# Mutating a minibinder against ferredoxin from Epsilonproteobacteria

Target sequence: MYRKINKGELMANKFIFADPKKCIGCLNCELACAAKHMNISFEEAYDLALNGEVELIHRNTVIEMNGLTAPMQCMQCEDAPCVEACPIDIIRYENNYVKIYESDCIGCRSCAMVCPFGAITMAKSNSTNVTGLVAIKCDLCGGEEGKQACVNICPTDAIELIDYNEYKRRKQENAFERLHQDA

Starting binder: GLPEERRRRLREYVERVVRALGREELFEEAFERLSRDEILARAFEFAVERSPDPRVREAIARLL

Here is the predicted structure of the unmutated complex.
């Protein structure tokens, strides 16, 4: 697999990082994600959630396990199994994330079956394809910094857009601190 | 901002949530950000009642 690298900027993929130490389990990030992708306001999405008659489809999921709670969503893999699995090549690396060209999707489920994070949902398609399904996942709300609904709504800054170089740097710093905390 | 009664209710919700999680240091930032918009505060209150985290749900259940 090959990607173009802008040598002046080192263009690692971006993804949504969620810190379970800061998450308070409030689910506002799910509601904001649904609102963004339905092109409605957060208030309209809240009203729909209260009504309960319309399914709100969000591309992230808050999970609790063993006392750890945080949203989970597509990791925008730099070596993405979903890209390899798509038989018609409509899942592509673009602008430092993985994009599904939803309008061209045939709903075969191959990408959802291979995602190691379970981050791809087969949703009802408005197109006339044979399956009536479309693959959806976190798309970084288009990828421009400052536009991520889940990041913007979080009351504790538990959710942020970072790249894999920054993620690696943070892991190295944390490991360094643990190795030397008793020195 | 919020009317005083709504602000008081939100404060109670946020206090119980952060205490249940052992994250009291998060209170001030969370409360200030959630108090900027009544819809945001109401959505928070609605959502934490249904949180996947049982510690959060139990802390809020005592208010209901």
């Amino acid at each position: 697999m090959y990607r173009k690298i802008n040598k002046g900027e080192l263009m690692a993929n971006k993804f949504i990082f969620a810190d379970p130490k800061k998450c308070i389990g409030c689910l506002n990030c799910e509601l904001a994600c649904a609102a963004k992708h339905m092109n409605i306001s957060f208030e309209e999405a809240y009203d729909l959630a209260l009504n309960g008659e319309v399914e709100l489809i969000h591309r992230n999921t808050v999970i609790e396990m063993n006392g750890l709670t945080a949203p989970m969503q597509c990791m925008q893999c730099e070596d993405a199994p979903c890209v390899e699995a798509c038989p018609i090549d409509i899942i592509r690396y673009e602008n430092n994330y993985v994009k599904i060209y939803e309008s061209d999707c045939i709903g075969c489920r191959s990408c959802a079956m291979v995602c190691p994070f379970g981050a791809i949902t087969m949703a009802k398609s408005n197109s006339t394809n044979v399956t009536g399904l479309v693959a959806i996942k976190c798309d970084l709300c288009g990828g421009e910094e400052g536009k991520q609904a889940c990041v913007n709504i979080c009351p504790t800054d538990a959710i942020e857009l970072i790249d894999y170089n920054e993620y690696k740097r943070r892991k190295q710093e944390n490991a360094f601190e643990r190795l030397h905390q008793d020195a | 901002g919020l009317p005083e009664e709504r602000r008081r209710r939100l404060r109670e919700y946020v206090e119980r949530v952060v205490r249940a999680l052992g994250r009291e240091e998060l209170f001030e930032e969370a409360f200030e950000r959630l108090s900027r918009d009544e819809i945001l505060a109401r959505a928070f209150e609605f959502a934490v009642e249904r949180s996947p985290d049982p510690r959060v749900r139990e802390a809020i259940a005592r208010l209901l």

All structures and effects on binding described here were computed, not measured.

## L to E at position 40

Changing L to E at position 40 was predicted to be beneficial. In the binder's third helix, L40 had rested against target F42 and I153. E40 kept both contacts, probably through its hydrocarbon stem, and the backbones of binder E40 and F44 gained hydrogen bonds to target N28. Meanwhile, binder R33 lost its salt bridge with target D157 and its hydrogen bond to the C154 backbone. Since the new bonds used the backbone, the benefit may have come from how the helix sat. This variant became the parent.

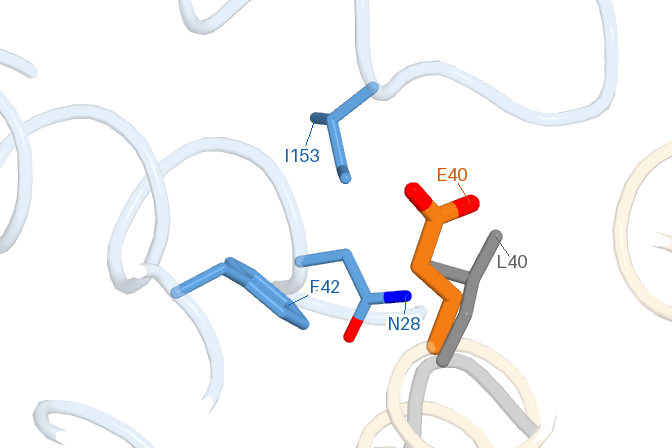
L to E at position 40 beside target N28, F42 and I153, with the old side chain gray, the new one orange and target residues blue. Throughout, dashed lines are the polar contacts of just the one model drawn; only those that persist from model to model count as bonds in the text.

## R to A at position 42 and A to G at position 43

R to A at 42 with A to G at 43 was predicted to be very damaging, and no reliable binding mode emerged. In the parent's third helix, both residues lay against target Y46, and A43 also met target F42. Trimming them plausibly stripped cover from these aromatic rings, and glycine can also loosen a helix.

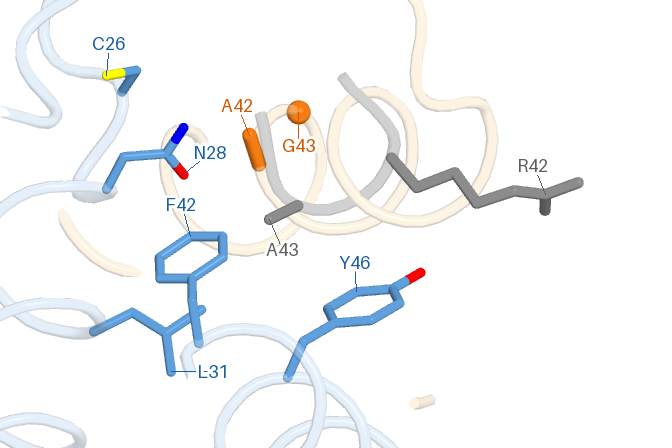
R to A at 42 and A to G at 43, overlaid on the parent's pose near target F42 and Y46.

## D to K at position 53 and V to H at position 56

The variant with D to K at 53 and V to H at 56 came out far behind in the prediction and could not be placed with confidence. Binder loop residue D53 had touched target E64 and hydrogen-bonded to T69, while V56, in the fourth helix, only grazed target I24. Lysine cannot accept a hydrogen bond as aspartate can, but the histidine may also have contributed.

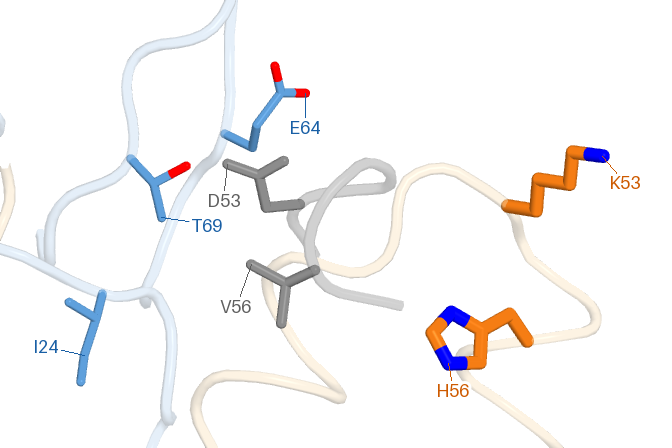
D to K at 53 and V to H at 56, overlaid on the parent's pose near target I24, E64 and T69.

## F to R at position 46 and A to G at position 47

Combining F to R at 46 with A to G at 47 gave a predicted gain. In the third helix, F46 had lain against target Y46, A49 and L50. R46 kept only the A49 contact but added a hydrogen bond to that residue's backbone, which suits arginine's long reach and donor groups. G47, like the alanine, only brushed the target loop around C26 and L27. Binder L26 also gained contact with target T156. Neither mutation could be credited alone, and both were carried into the new parent.

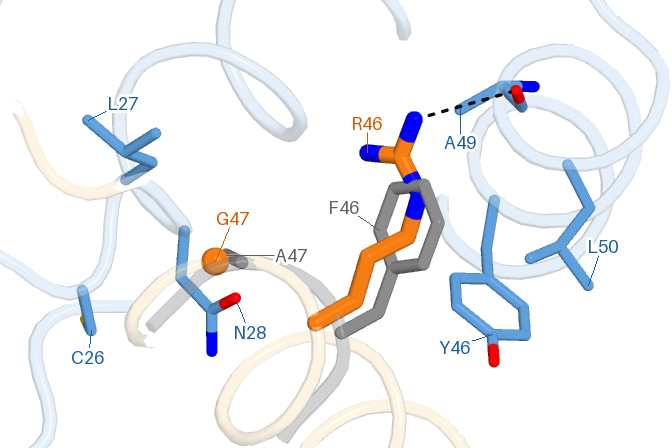
F to R at 46 and A to G at 47, with target C26, L27, Y46, A49 and L50.

## R to I at position 23 and G to Y at position 47

R to I at 23 with G to Y at 47 was predicted to be strongly deleterious, leaving no dependable pose. Binder loop residue R23 had touched target K21 and hydrogen-bonded to its backbone, a bond that an isoleucine side chain cannot make. Tyrosine may also have been too bulky where G47 had skimmed target G25, C26 and L27.

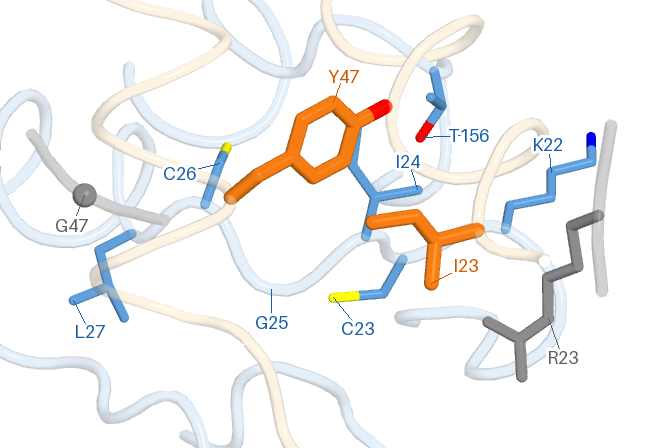
R to I at 23 and G to Y at 47, overlaid on the parent's pose near target K22, G25, C26 and L27.

## R to L at position 42 and R to Y at position 46

A large predicted loss followed R to L at 42 and R to Y at 46, and the binder's placement became uncertain. Binder R42 had covered target Y46, and R46 had bonded to the target A49 backbone. Because an aromatic ring had been accommodated at 46 earlier, losing R42 was a plausible cause, though an unproven one.

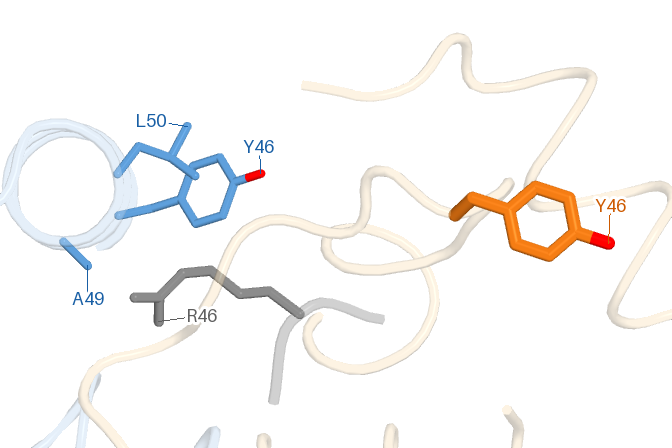
R to Y at 46, overlaid on the parent's pose near target Y46, A49 and L50.

## V to I at position 48

On its own, V to I at 48 was predicted to be very harmful. Both side chains sat against target C26 from the third helix, so the contacts did not explain the loss. Possibly this spot had no room for one more carbon.

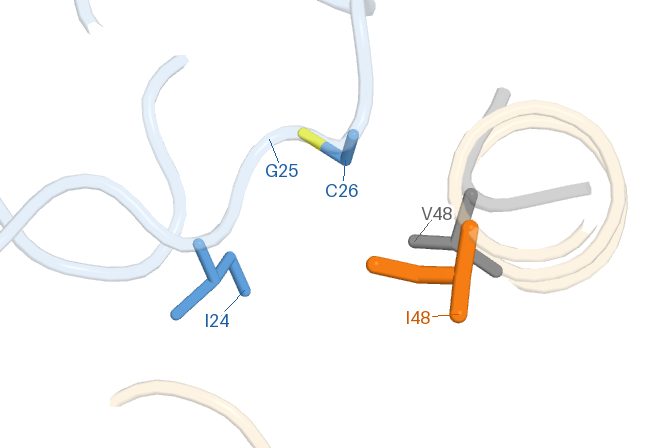
V to I at 48, with target I24, G25 and C26.

## V to I at position 18 and L to F at position 21

V to I at 18 together with L to F at 21 came out far behind in the prediction. Both lie in the first helix, and before and after, residue 21 leaned on target I24 while residue 18 grazed it. However, the binder shifted, separating its L26, R46 and P52 from target T156, A49 and L27, respectively. The added bulk may have displaced it.

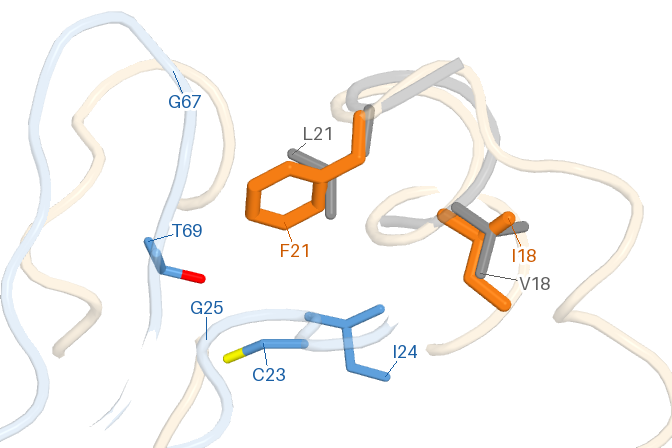
V to I at 18 and L to F at 21, with target C23, I24 and G25.

## R to M at position 50 and D to R at position 53

R to M at 50 with D to R at 53 was predicted to be highly damaging. Binder residue 50, in the third helix, hardly met target L27 in either form. R53 still touched target T69, but traded aspartate's hydrogen bond there for one to the G67 backbone and lost contact with E64. Nearby, binder P52 moved from target V62 to E64, and P54 left E64. As with lysine, a long positive side chain at 53 may have disturbed the loop's fit, though neither was tested alone.

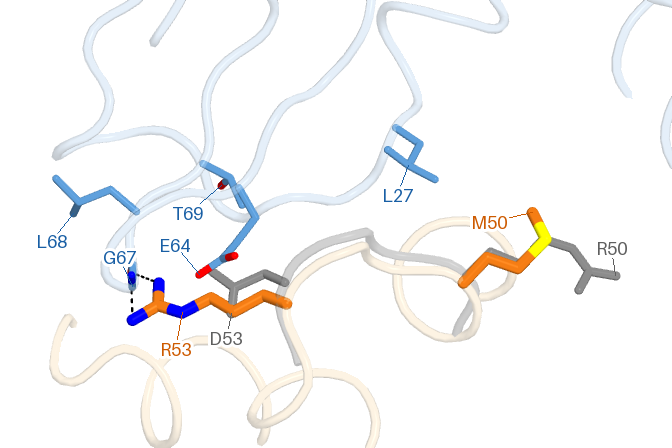
R to M at 50 and D to R at 53, with target L27, E64, G67 and T69.

## L to D at position 26 and R to L at position 55

Mutating L to D at 26 and R to L at 55 produced a large predicted loss. L26, in the second helix, had rested on target K22 and T156, and R55, in the fourth, had hydrogen-bonded to the target G67 backbone. The binder moved, and neither replacement held a consistent contact. Losing a nonpolar surface at one site and a hydrogen-bond donor at the other probably loosened its hold.

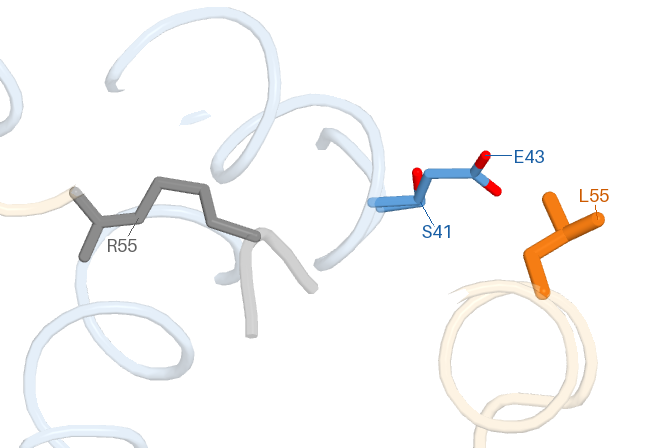
R to L at 55, with the parent overlaid on the new pose near target S41 and E43.

## A to R at position 30

A to R at 30 was predicted to be severely deleterious, and no trustworthy complex formed. From the second helix, A30 had lightly touched target I24, P155 and T156. Arginine was probably too large for that space, even with the acidic target D157 nearby.

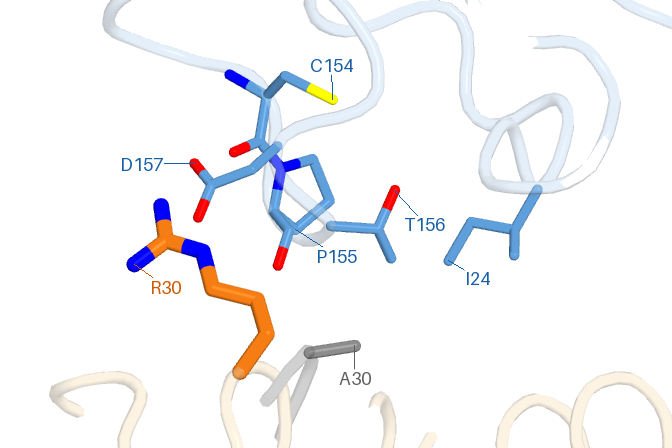
A to R at 30, overlaid on the parent's pose near target I24, P155, T156 and D157.

## I to V at position 39

I to V at 39 was predicted to be neutral. This third-helix residue kept its contacts with target F42, E43 and Y46, suggesting that isoleucine's extra carbon contributed little. The parent retained I39.

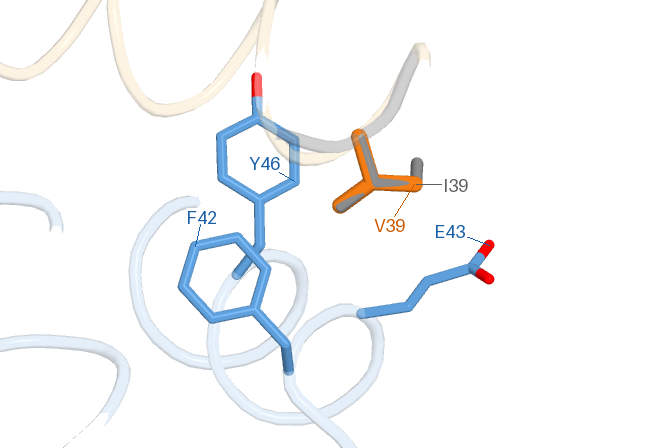
I to V at 39, with target F42, E43 and Y46.

## R to L at position 33 and G to F at position 47

With R to L at 33 and G to F at 47, the variant fell far behind in the prediction. In the parent's second helix, R33 had lain on target P155 and hydrogen-bonded to the N152 backbone. The binder shifted, leaving L33 just brushing target T156 and F47 just brushing N28. Hydrogen bonds from binder F44 to target N28 and from R46 to target A49 also disappeared. Either the missing arginine or the new ring could have unseated the binder.

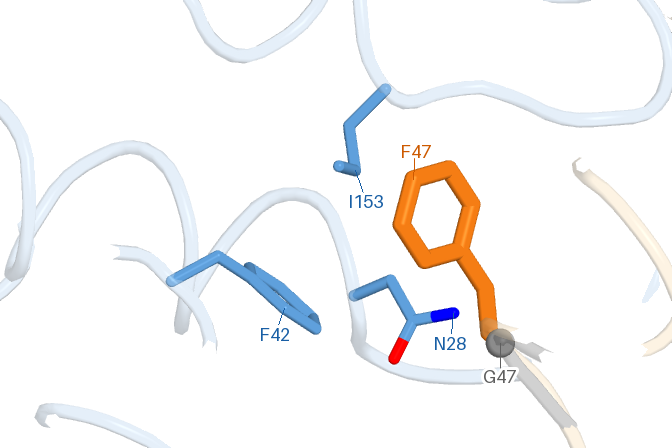
G to F at 47, with the parent overlaid on the new pose near target N28, F42 and I153.

## G to R at position 47

G to R at 47 alone was predicted to be harmful. Where glycine had hardly touched the target, R47 lay against target L27 and L31, hydrogen-bonded to the L27 backbone and formed a salt bridge with E30. Yet binder F44 and R46 lost their hydrogen bonds to target N28 and A49, and L26 left target T156. As with the aromatic replacements, bulk here may have kept the helix from seating well, outweighing the new contacts.

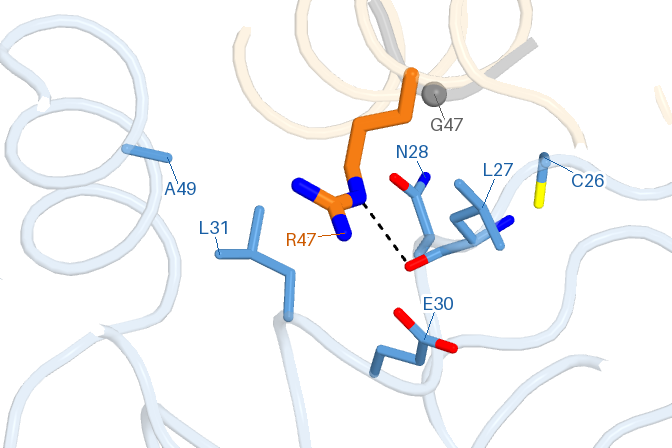
G to R at 47, with target L27, E30 and L31.

## A to Y at position 30 and P to L at position 52

A to Y at 30 with P to L at 52 was predicted to be strongly damaging. Binder Y30 hydrogen-bonded to the target T156 backbone. L52 kept the loop proline's contacts with target L27 and V62, and added E64 and a backbone hydrogen bond with G25. Binder R33 regained its salt bridge with target D157, but L26 lost target K22 and T156, and E40 lost its bond to target N28. Crowding at 30 or a more flexible loop may have outweighed the additions.

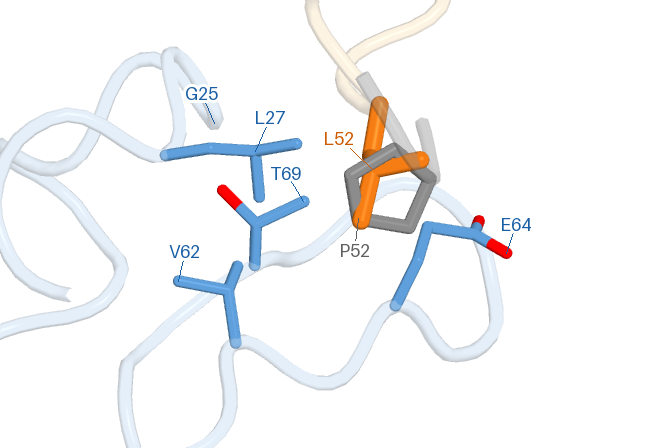
P to L at 52, with target G25, L27, V62 and E64.

## The best design and what the target favors

The best design carried L to E at 40, F to R at 46 and A to G at 47. It came out far ahead of the starting binder in the prediction, with a confidently modelled interface.

Final binder: GLPEERRRRLREYVERVVRALGREELFEEAFERLSRDEIEARAFERGVERSPDPRVREAIARLL

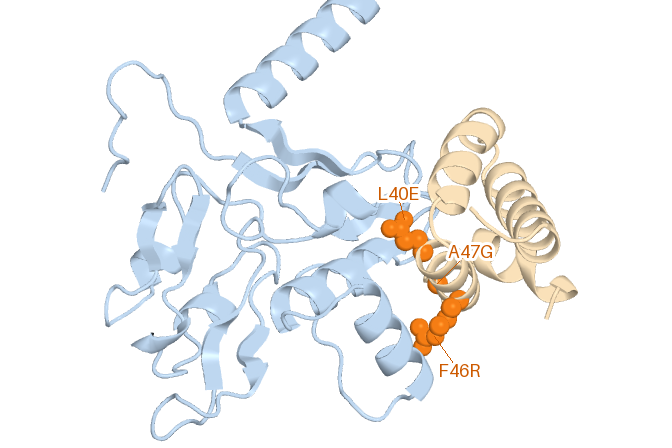
The final complex, with the target pale blue, the binder pale orange and the side chains that differ from the start as orange spheres.

The predictions favored a third helix seated closely against the target. Binder I39 (or valine), R42 and A43 covered the patch around target F42 and Y46, while F44 and V48 met target C26. Glutamate was preferred to leucine at 40, with target N28 bonding to the helix backbone, and arginine at 46 was favored in combination with glycine at 47.

Around this core, the favored design kept nonpolar L21 and L26 against target I24 and K22, and P52 against target L27 and V62. Binder R23, R33 and R55 hydrogen-bonded to the target backbone, and D53 to target T69. These positions were changed only in pairs, so their individual importance remained uncertain.

The predictions argued most directly against larger side chains at binder positions 30, 47 and 48, and more tentatively against bulk at 18 and 21 or positive charge at 53. New hydrogen bonds and salt bridges did not ensure a predicted gain when existing contacts were lost along the way.